Biochemist: The target is a DUF2442 domain-containing protein from Pseudomonadota, with this sequence: MFYIKTIEPNAANYSIKITFSDNVTIIADFKELLEKGVMIALKNPATFNQVQIGHKGRSILWPEQDIDFCADSLRLKFYSSQAA

The starting minibinder is: GDELEIVQVLVPLEDGDGPKPRSHFHFVRKSKLKAFMRFVEEVKKNNDPDEISELIHDWLSENQ

In silico complex, binder last:
């Protein structure tokens, strides 16, 4: 079970640097994800940068937009694109 | 290989923010989508909101 220790959003390229409880760091790239649906609201840089660590570090959260991304899912999706 | 698909699950809020659901996004392998959606619908019927997320997490851990 991995949980999120820190997040660093970068709205210039719509990415979030996420460090997990085992000190693995990923770069979650949201550029393509923000093109559809409820996630379009996150294209506003001020909104994107308001992302928070969710309950028990199991997600990242935009509370005013009611959008949550599972931490393990983000790790699964984006860890394979990163050399150790 | 088996591509990951983004999946939206609507879950009631745990901290009592009212009845407004939250969009929980997961990445699920394409080959597991039907089984995942069936599992999600079953847990939403039979569990409290705070248990739903934990059960989904456990299922994904065991099946992906």
């Amino acid at each position: 079970m991995f949980y999120i220790k820190t997040i660093e959003p970068n709205a210039a390229n719509y990415s979030i640097k996420i460090t997990f409880s085992d000190n693995v760091t990923i770069i979650a790239d949201f550029k393509e994800l923000l093109e559809k649906g409820v996630m379009i609201a996150l294209k506003n840089p001020a909104t994107f940068n308001q992302v928070q660590i969710g309950h028990k570090g199991r997600s990242i959260l935009w509370p005013e937009q009611d959008i949550d991304f599972c931490a393990d899912s983000l790790r699964l999706k984006f860890y394979s694109s990163q050399a150790a | 290989g088996d591509e990951l698909e983004i999946v939206q699950v609507l879950v009631p809020l745990e901290d009592g923010d009212g009845p407004k659901p939250r969009s929980h996004f997961h990445f699920v392998r394409k080959s597991k989508l039907k089984a995942f959606m069936r599992f999600v619908e079953e847990v939403k019927k039979n569990n409290d909101p705070d248990e739903i997320s934990e059960l989904i997490h456990d299922w994904l851990s065991e099946n992906q």

Where do they meet?

Structural biologist: The binder's second strand pairs with target strand D66 to C70, beside helical target residues such as V38, M39 and S73. Every structure and binding change here is a computed prediction, not an observation.

Biochemist: Binder F27 sits against target L33, F69, S73 and K77, with a backbone hydrogen bond to S73, while binder H57 grazes target D72. Is F27->P + H57->S enhancing, neutral or detrimental?

Structural biologist: Strongly detrimental in the prediction, with no reliable binding pose. Proline lacks an amide hydrogen and suits strands poorly, so it is the likelier culprit, though neither mutation is isolated. The starting design remains our reference, the best so far and the base for new mutations.

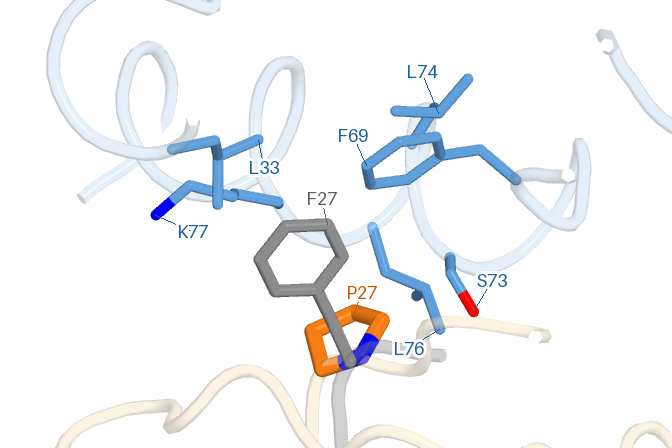
F27->P, with the old side chain gray, the new one orange, and target L33, F69, S73 and K77 blue. These views use one predicted model apiece and draw its polar contacts as dashes; the description keeps to bonds found in a majority of the models.

Biochemist: Binder L4 rests on target L76 and K77, and binder L60 brushes target S73. What's L4->F + L60->F likely to do to binding?

Structural biologist: It is predicted to diminish it. F4 keeps the same partners and F60 settles against target C70 and S73, but binder K20 loses its salt bridge to target D66. The bulkier rings may shift the fit.

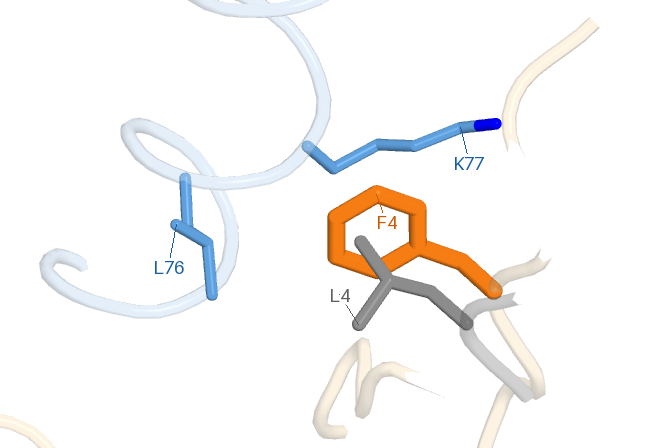
L4->F beside target L76 and K77.

Biochemist: Binder S23 pairs its backbone with target D66 and D68, and binder F27 occupies the patch around target F69. What would you expect from S23->D + F27->M?

Structural biologist: Expect much weaker binding. No dependable pose emerges. Aspartate near two acidic residues could be repelled, and methionine may replace the ring poorly, but I can't separate the two.

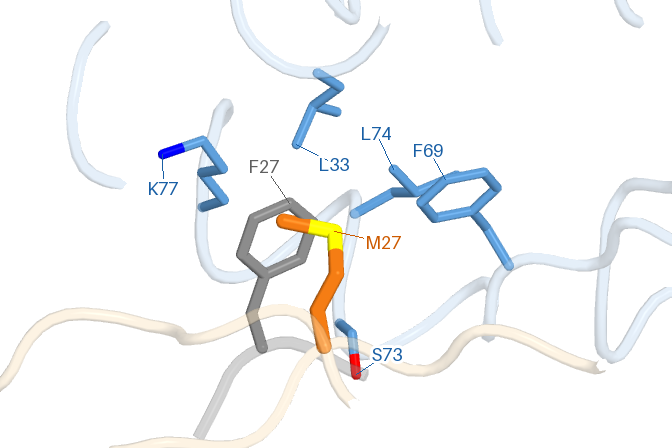
F27->M among target L33, F69, S73, L74 and K77.

Biochemist: Binder K20 forms that salt bridge with target D66, and binder H57 skims target D72. Is K20->R + H57->A tolerated without loss of affinity?

Structural biologist: Yes, predicted affinity even improves, and this becomes the reference. R20 only grazes target D66, while A57 lightly touches target R58, C70 and D72. A smaller residue might let the binder's second helix settle, but these faint contacts don't explain the gain.

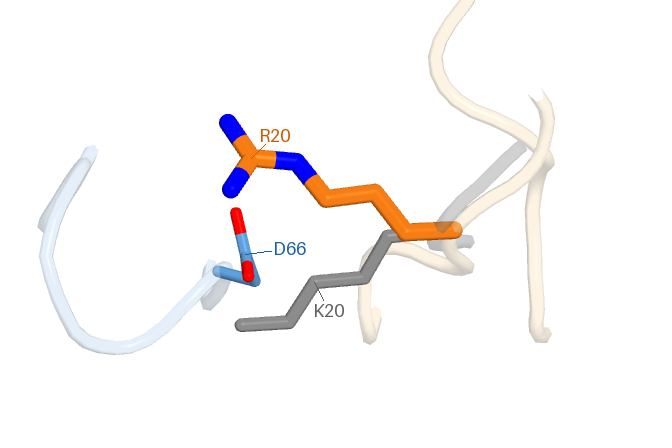
K20->R beside target D66.

Biochemist: Binder F25 nestles among target V38, M39, I67 and F69, and binder R29 just reaches target L76. Is F25->V + R29->V predicted to strengthen or weaken binding?

Structural biologist: Predicted to weaken it greatly. V25 keeps the backbone hydrogen bonds to target D68 and C70 but, of those four partners, retains only F69. V29 has no lasting contact, and binder E54 loses its salt bridge to target K56. An underfilled hydrophobic pocket probably contributes.

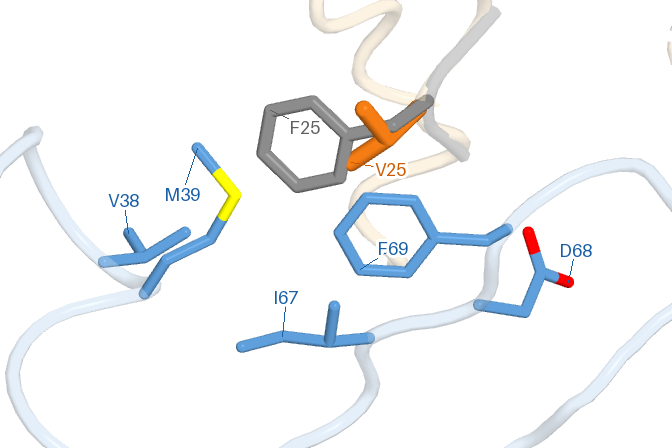
F25->V with target V38, M39, I67, D68 and F69.

Biochemist: Binder R22 lies against target L61 and D66. Explain what R22->M does to binding.

Structural biologist: It enhances predicted binding and joins the reference. M22 keeps both partners and adds target D68, although binder E54 loses its salt bridge to target K56. Methionine may cover this surface without the cost of stripping water from a charged group.

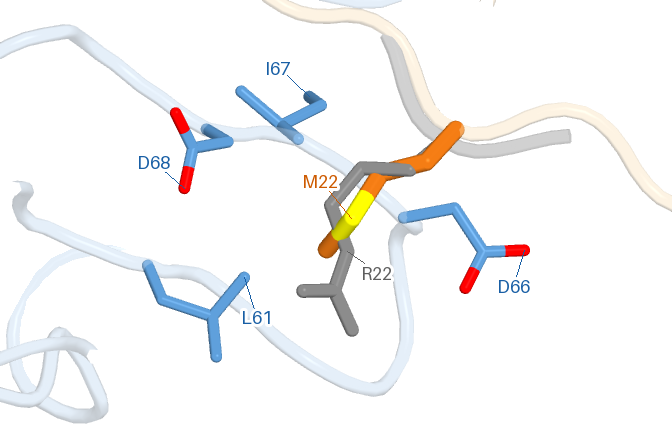
R22->M near target L61, D66, I67 and D68.

Biochemist: Binder E3, in a loop, has no stable target contact, and binder H26 leans on target C70. How would you classify E3->L + H26->A?

Structural biologist: Strongly enhancing in the prediction, so both enter the reference. L3 makes no stable contact either, and A26 just brushes target F69, C70 and S73. Nearby, binder H24 gains a hydrogen bond to target D68, and binder F27 and R29 gain packing against target L74 and L76, respectively. Trimming position 26 may let the strand seat better, though L3 could contribute too.

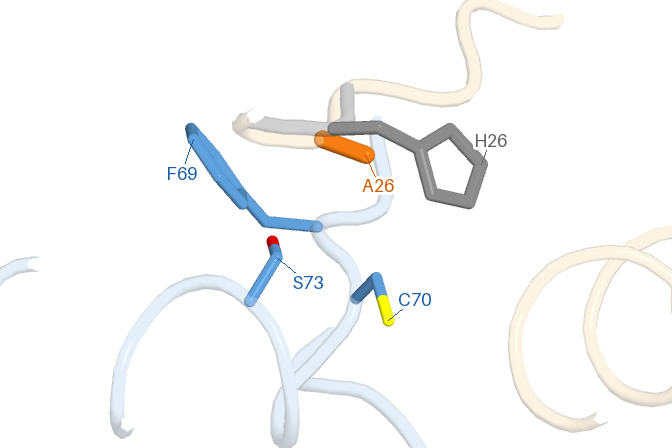
H26->A beside target F69, C70 and S73.

Biochemist: Binder L10 makes no persistent target contact, and binder S53 hydrogen-bonds to target D68. What's L10->E + S53->R likely to do?

Structural biologist: Diminish binding, according to the prediction. R53 makes a salt bridge with target D68, but binder F27 loses target F69 and L74, and binder R29 loses target L76. The new charge pair apparently doesn't repay the lost packing.

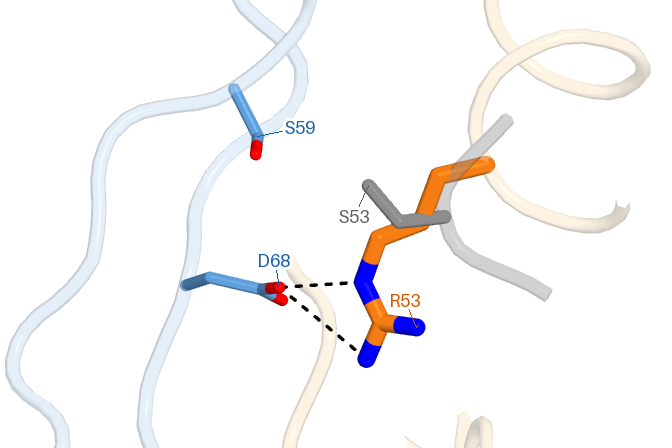
S53->R near target S59 and D68.

Biochemist: Binder F27 touches target L33, F69, S73, L74 and K77, and binder S53 has its bond to target D68. What would you expect from F27->L + S53->R?

Structural biologist: Expect weaker binding. R53 again pairs with target D68, and L27 keeps the backbone bond to target S73 but no longer reaches L33 or L74. Leucine may be too small for this patch, though the arginine could share the blame.

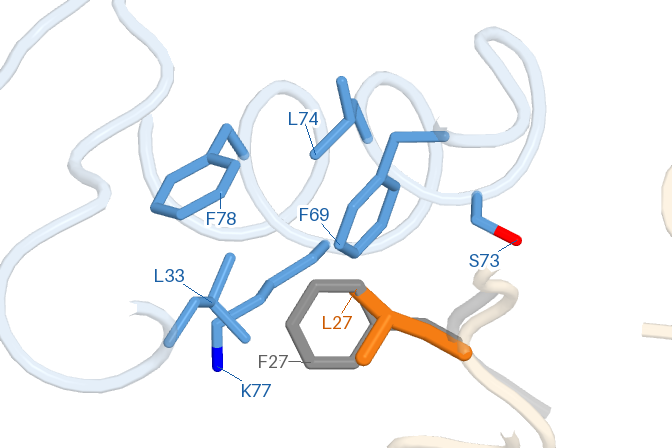
F27->L among target L33, F69, S73, L74 and K77.

Biochemist: Binder M22 rests on target D66 and D68, and binder S23 pairs with their backbone while touching target I67. Is M22->R + S23->I tolerated?

Structural biologist: No, predicted affinity drops. R22 keeps both partners, and I23 keeps the backbone bonds but trades target I67 for V38. Binder R20 loses contact with target D66, and binder S53 its bond to target D68, suggesting that the added bulk displaces the binder.

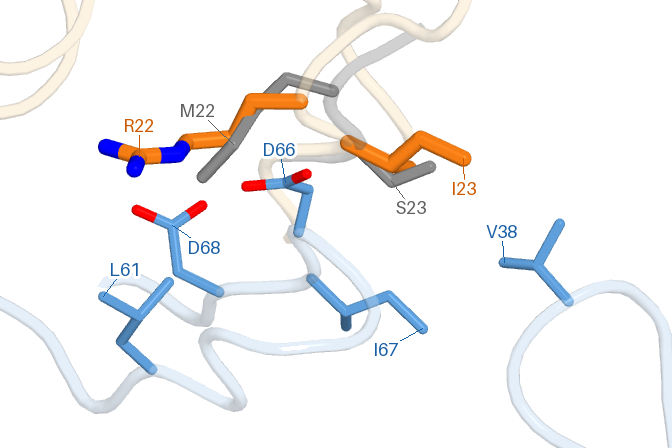
M22->R + S23->I with target V38, L61, D66, I67 and D68.

Biochemist: Binder L10 lies in the first strand, without a regular target partner. Is L10->E alone predicted to strengthen or weaken binding?

Structural biologist: Predicted to weaken it. E10 has no regular partner either, yet binder F27, R29 and S53 lose their respective links to target L74, L76 and D68. Local contacts don't explain this; perhaps the charge disturbs the binder's own fold. The earlier loss with L10->E + S53->R therefore needn't come from the arginine.

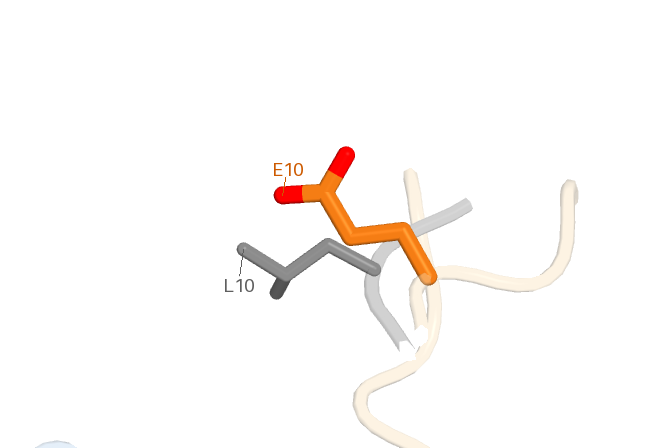
L10->E, with no target residue near enough to draw.

Biochemist: Binder S23 touches target I67 within the strand pairing. Explain what S23->I does by itself.

Structural biologist: It severely impairs predicted binding. I23 again keeps the backbone bonds and meets target V38, while binder M22 loses target D66 and binder S53 its bond to target D68. The position seems too tight for a branched side chain. The contacts don't explain why the loss is milder alongside M22->R.

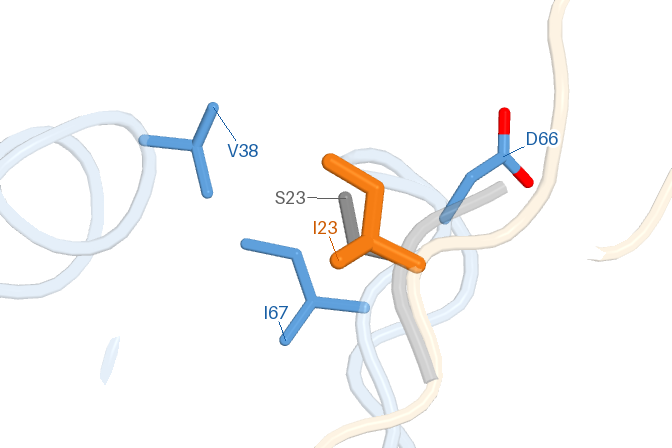
S23->I beside target V38, D66 and I67.

Biochemist: Binder M22 covers target D66 and D68, and binder S53 hydrogen-bonds to the latter. Is M22->R + S53->R enhancing, neutral or detrimental?

Structural biologist: Detrimental, as modelled. Both arginines form salt bridges with target D68, but binder I6, F27 and R29 lose packing against target F69, L74 and L76, respectively. Fitting two long side chains around one aspartate may loosen the hydrophobic contacts.

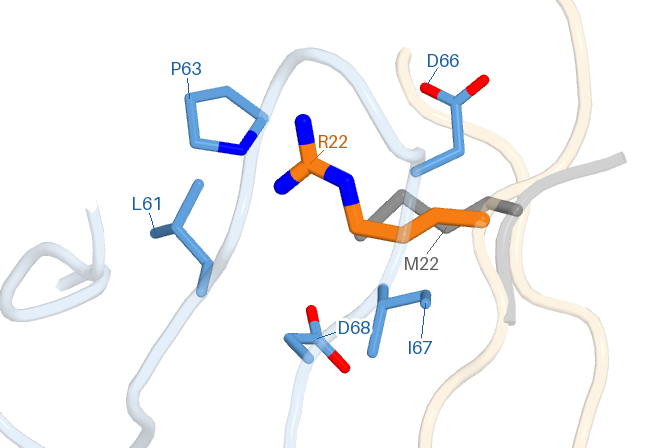
M22->R near target L61, P63, D66, I67 and D68.

Biochemist: Binder F25 fills the pocket of target V38, M39, I67 and F69. What's F25->Y likely to do?

Structural biologist: It is predicted to diminish binding. Y25 keeps the same partners and backbone bonds, so the contacts offer no explanation. Burying a hydroxyl among nonpolar side chains is a plausible cost.

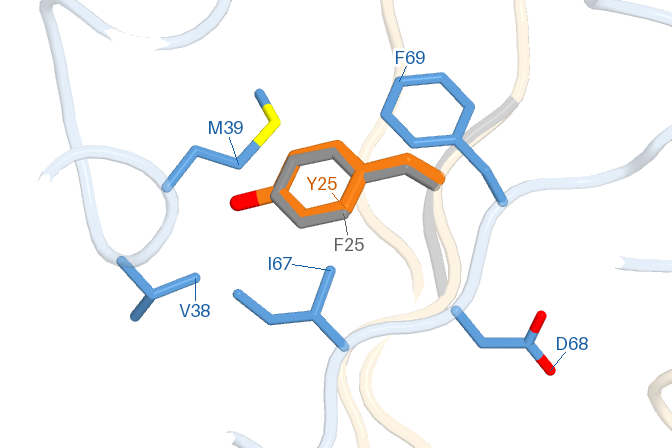
F25->Y among target V38, M39, I67 and F69.

Biochemist: With binder F25 in that same pocket, what would you expect from F25->V alone?

Structural biologist: Expect weaker binding. The backbone bonds and contact with target F69 survive, but target V38, M39 and I67 are out of reach, suggesting that valine is too short. The drop is smaller than with R29->V included, although the references differ.

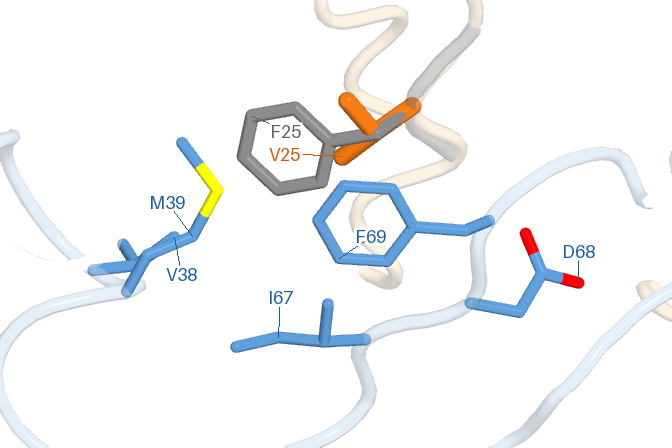
F25->V beside target V38, M39, I67 and F69.

Biochemist: Binder S23 pairs with target D66 and D68, and binder F27 spans the patch containing target L33 and L74. Is S23->I + F27->L tolerated?

Structural biologist: No, predicted affinity falls sharply, and the binder can't be placed reliably. S23->I is already very costly alone, and removing the ring may loosen another anchor.

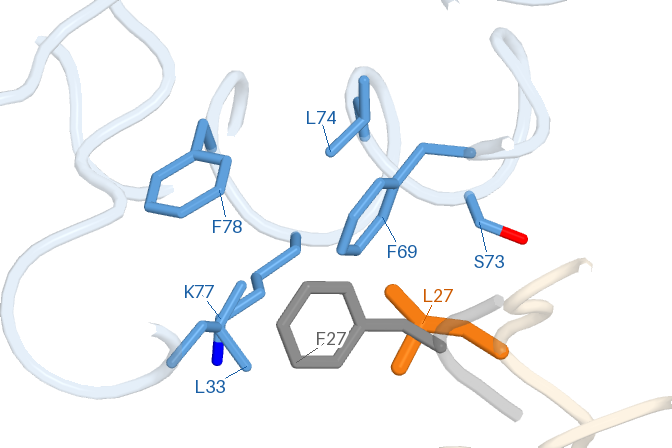
F27->L with target L33, F69, S73, L74, K77 and F78.

Biochemist: Which design comes out best overall?

Structural biologist: The reference carrying E3->L + K20->R + R22->M + H26->A + H57->A. It has a confidently modelled interface and is predicted to bind far better than the start: GDLLEIVQVLVPLEDGDGPRPMSHFAFVRKSKLKAFMRFVEEVKKNNDPDEISELIADWLSENQ

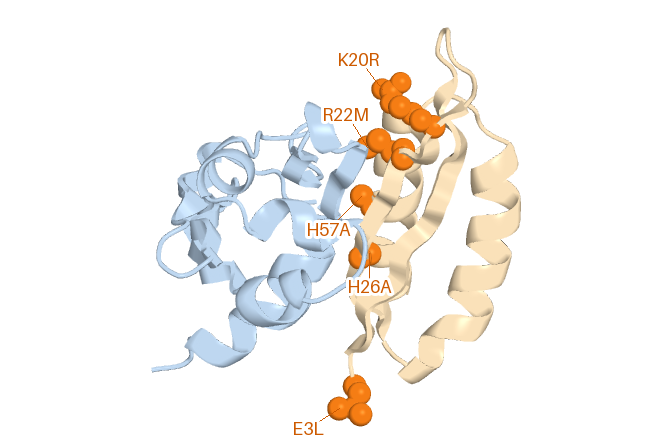
The whole final complex, with the target pale blue, the binder pale orange and the mutated side chains as orange spheres.

Biochemist: So what does this target want from a binder?

Structural biologist: The predictions favor a strand whose backbone pairs with target D66, D68 and C70 through binder positions 23 and 25. They favor phenylalanine at 25 and 27 for the hydrophobic surfaces around target F69, a small serine at 23, and methionine over arginine at 22. Alanine at binder positions 26 and 57 looks suitable, though each arrives with another mutation.

Around that core, binder R20 makes a salt bridge to target D66 in the final model, binder H24 and S53 hydrogen-bond to target D68, and binder E54 and D58 pair with target K56 and R58. The predictions disfavor isoleucine at binder position 23, valine or tyrosine at 25, and glutamate at 10. Every design replacing binder F27 also fares worse, though none changes it alone, and so does every design that gains a salt bridge to target D68 while giving up hydrophobic packing.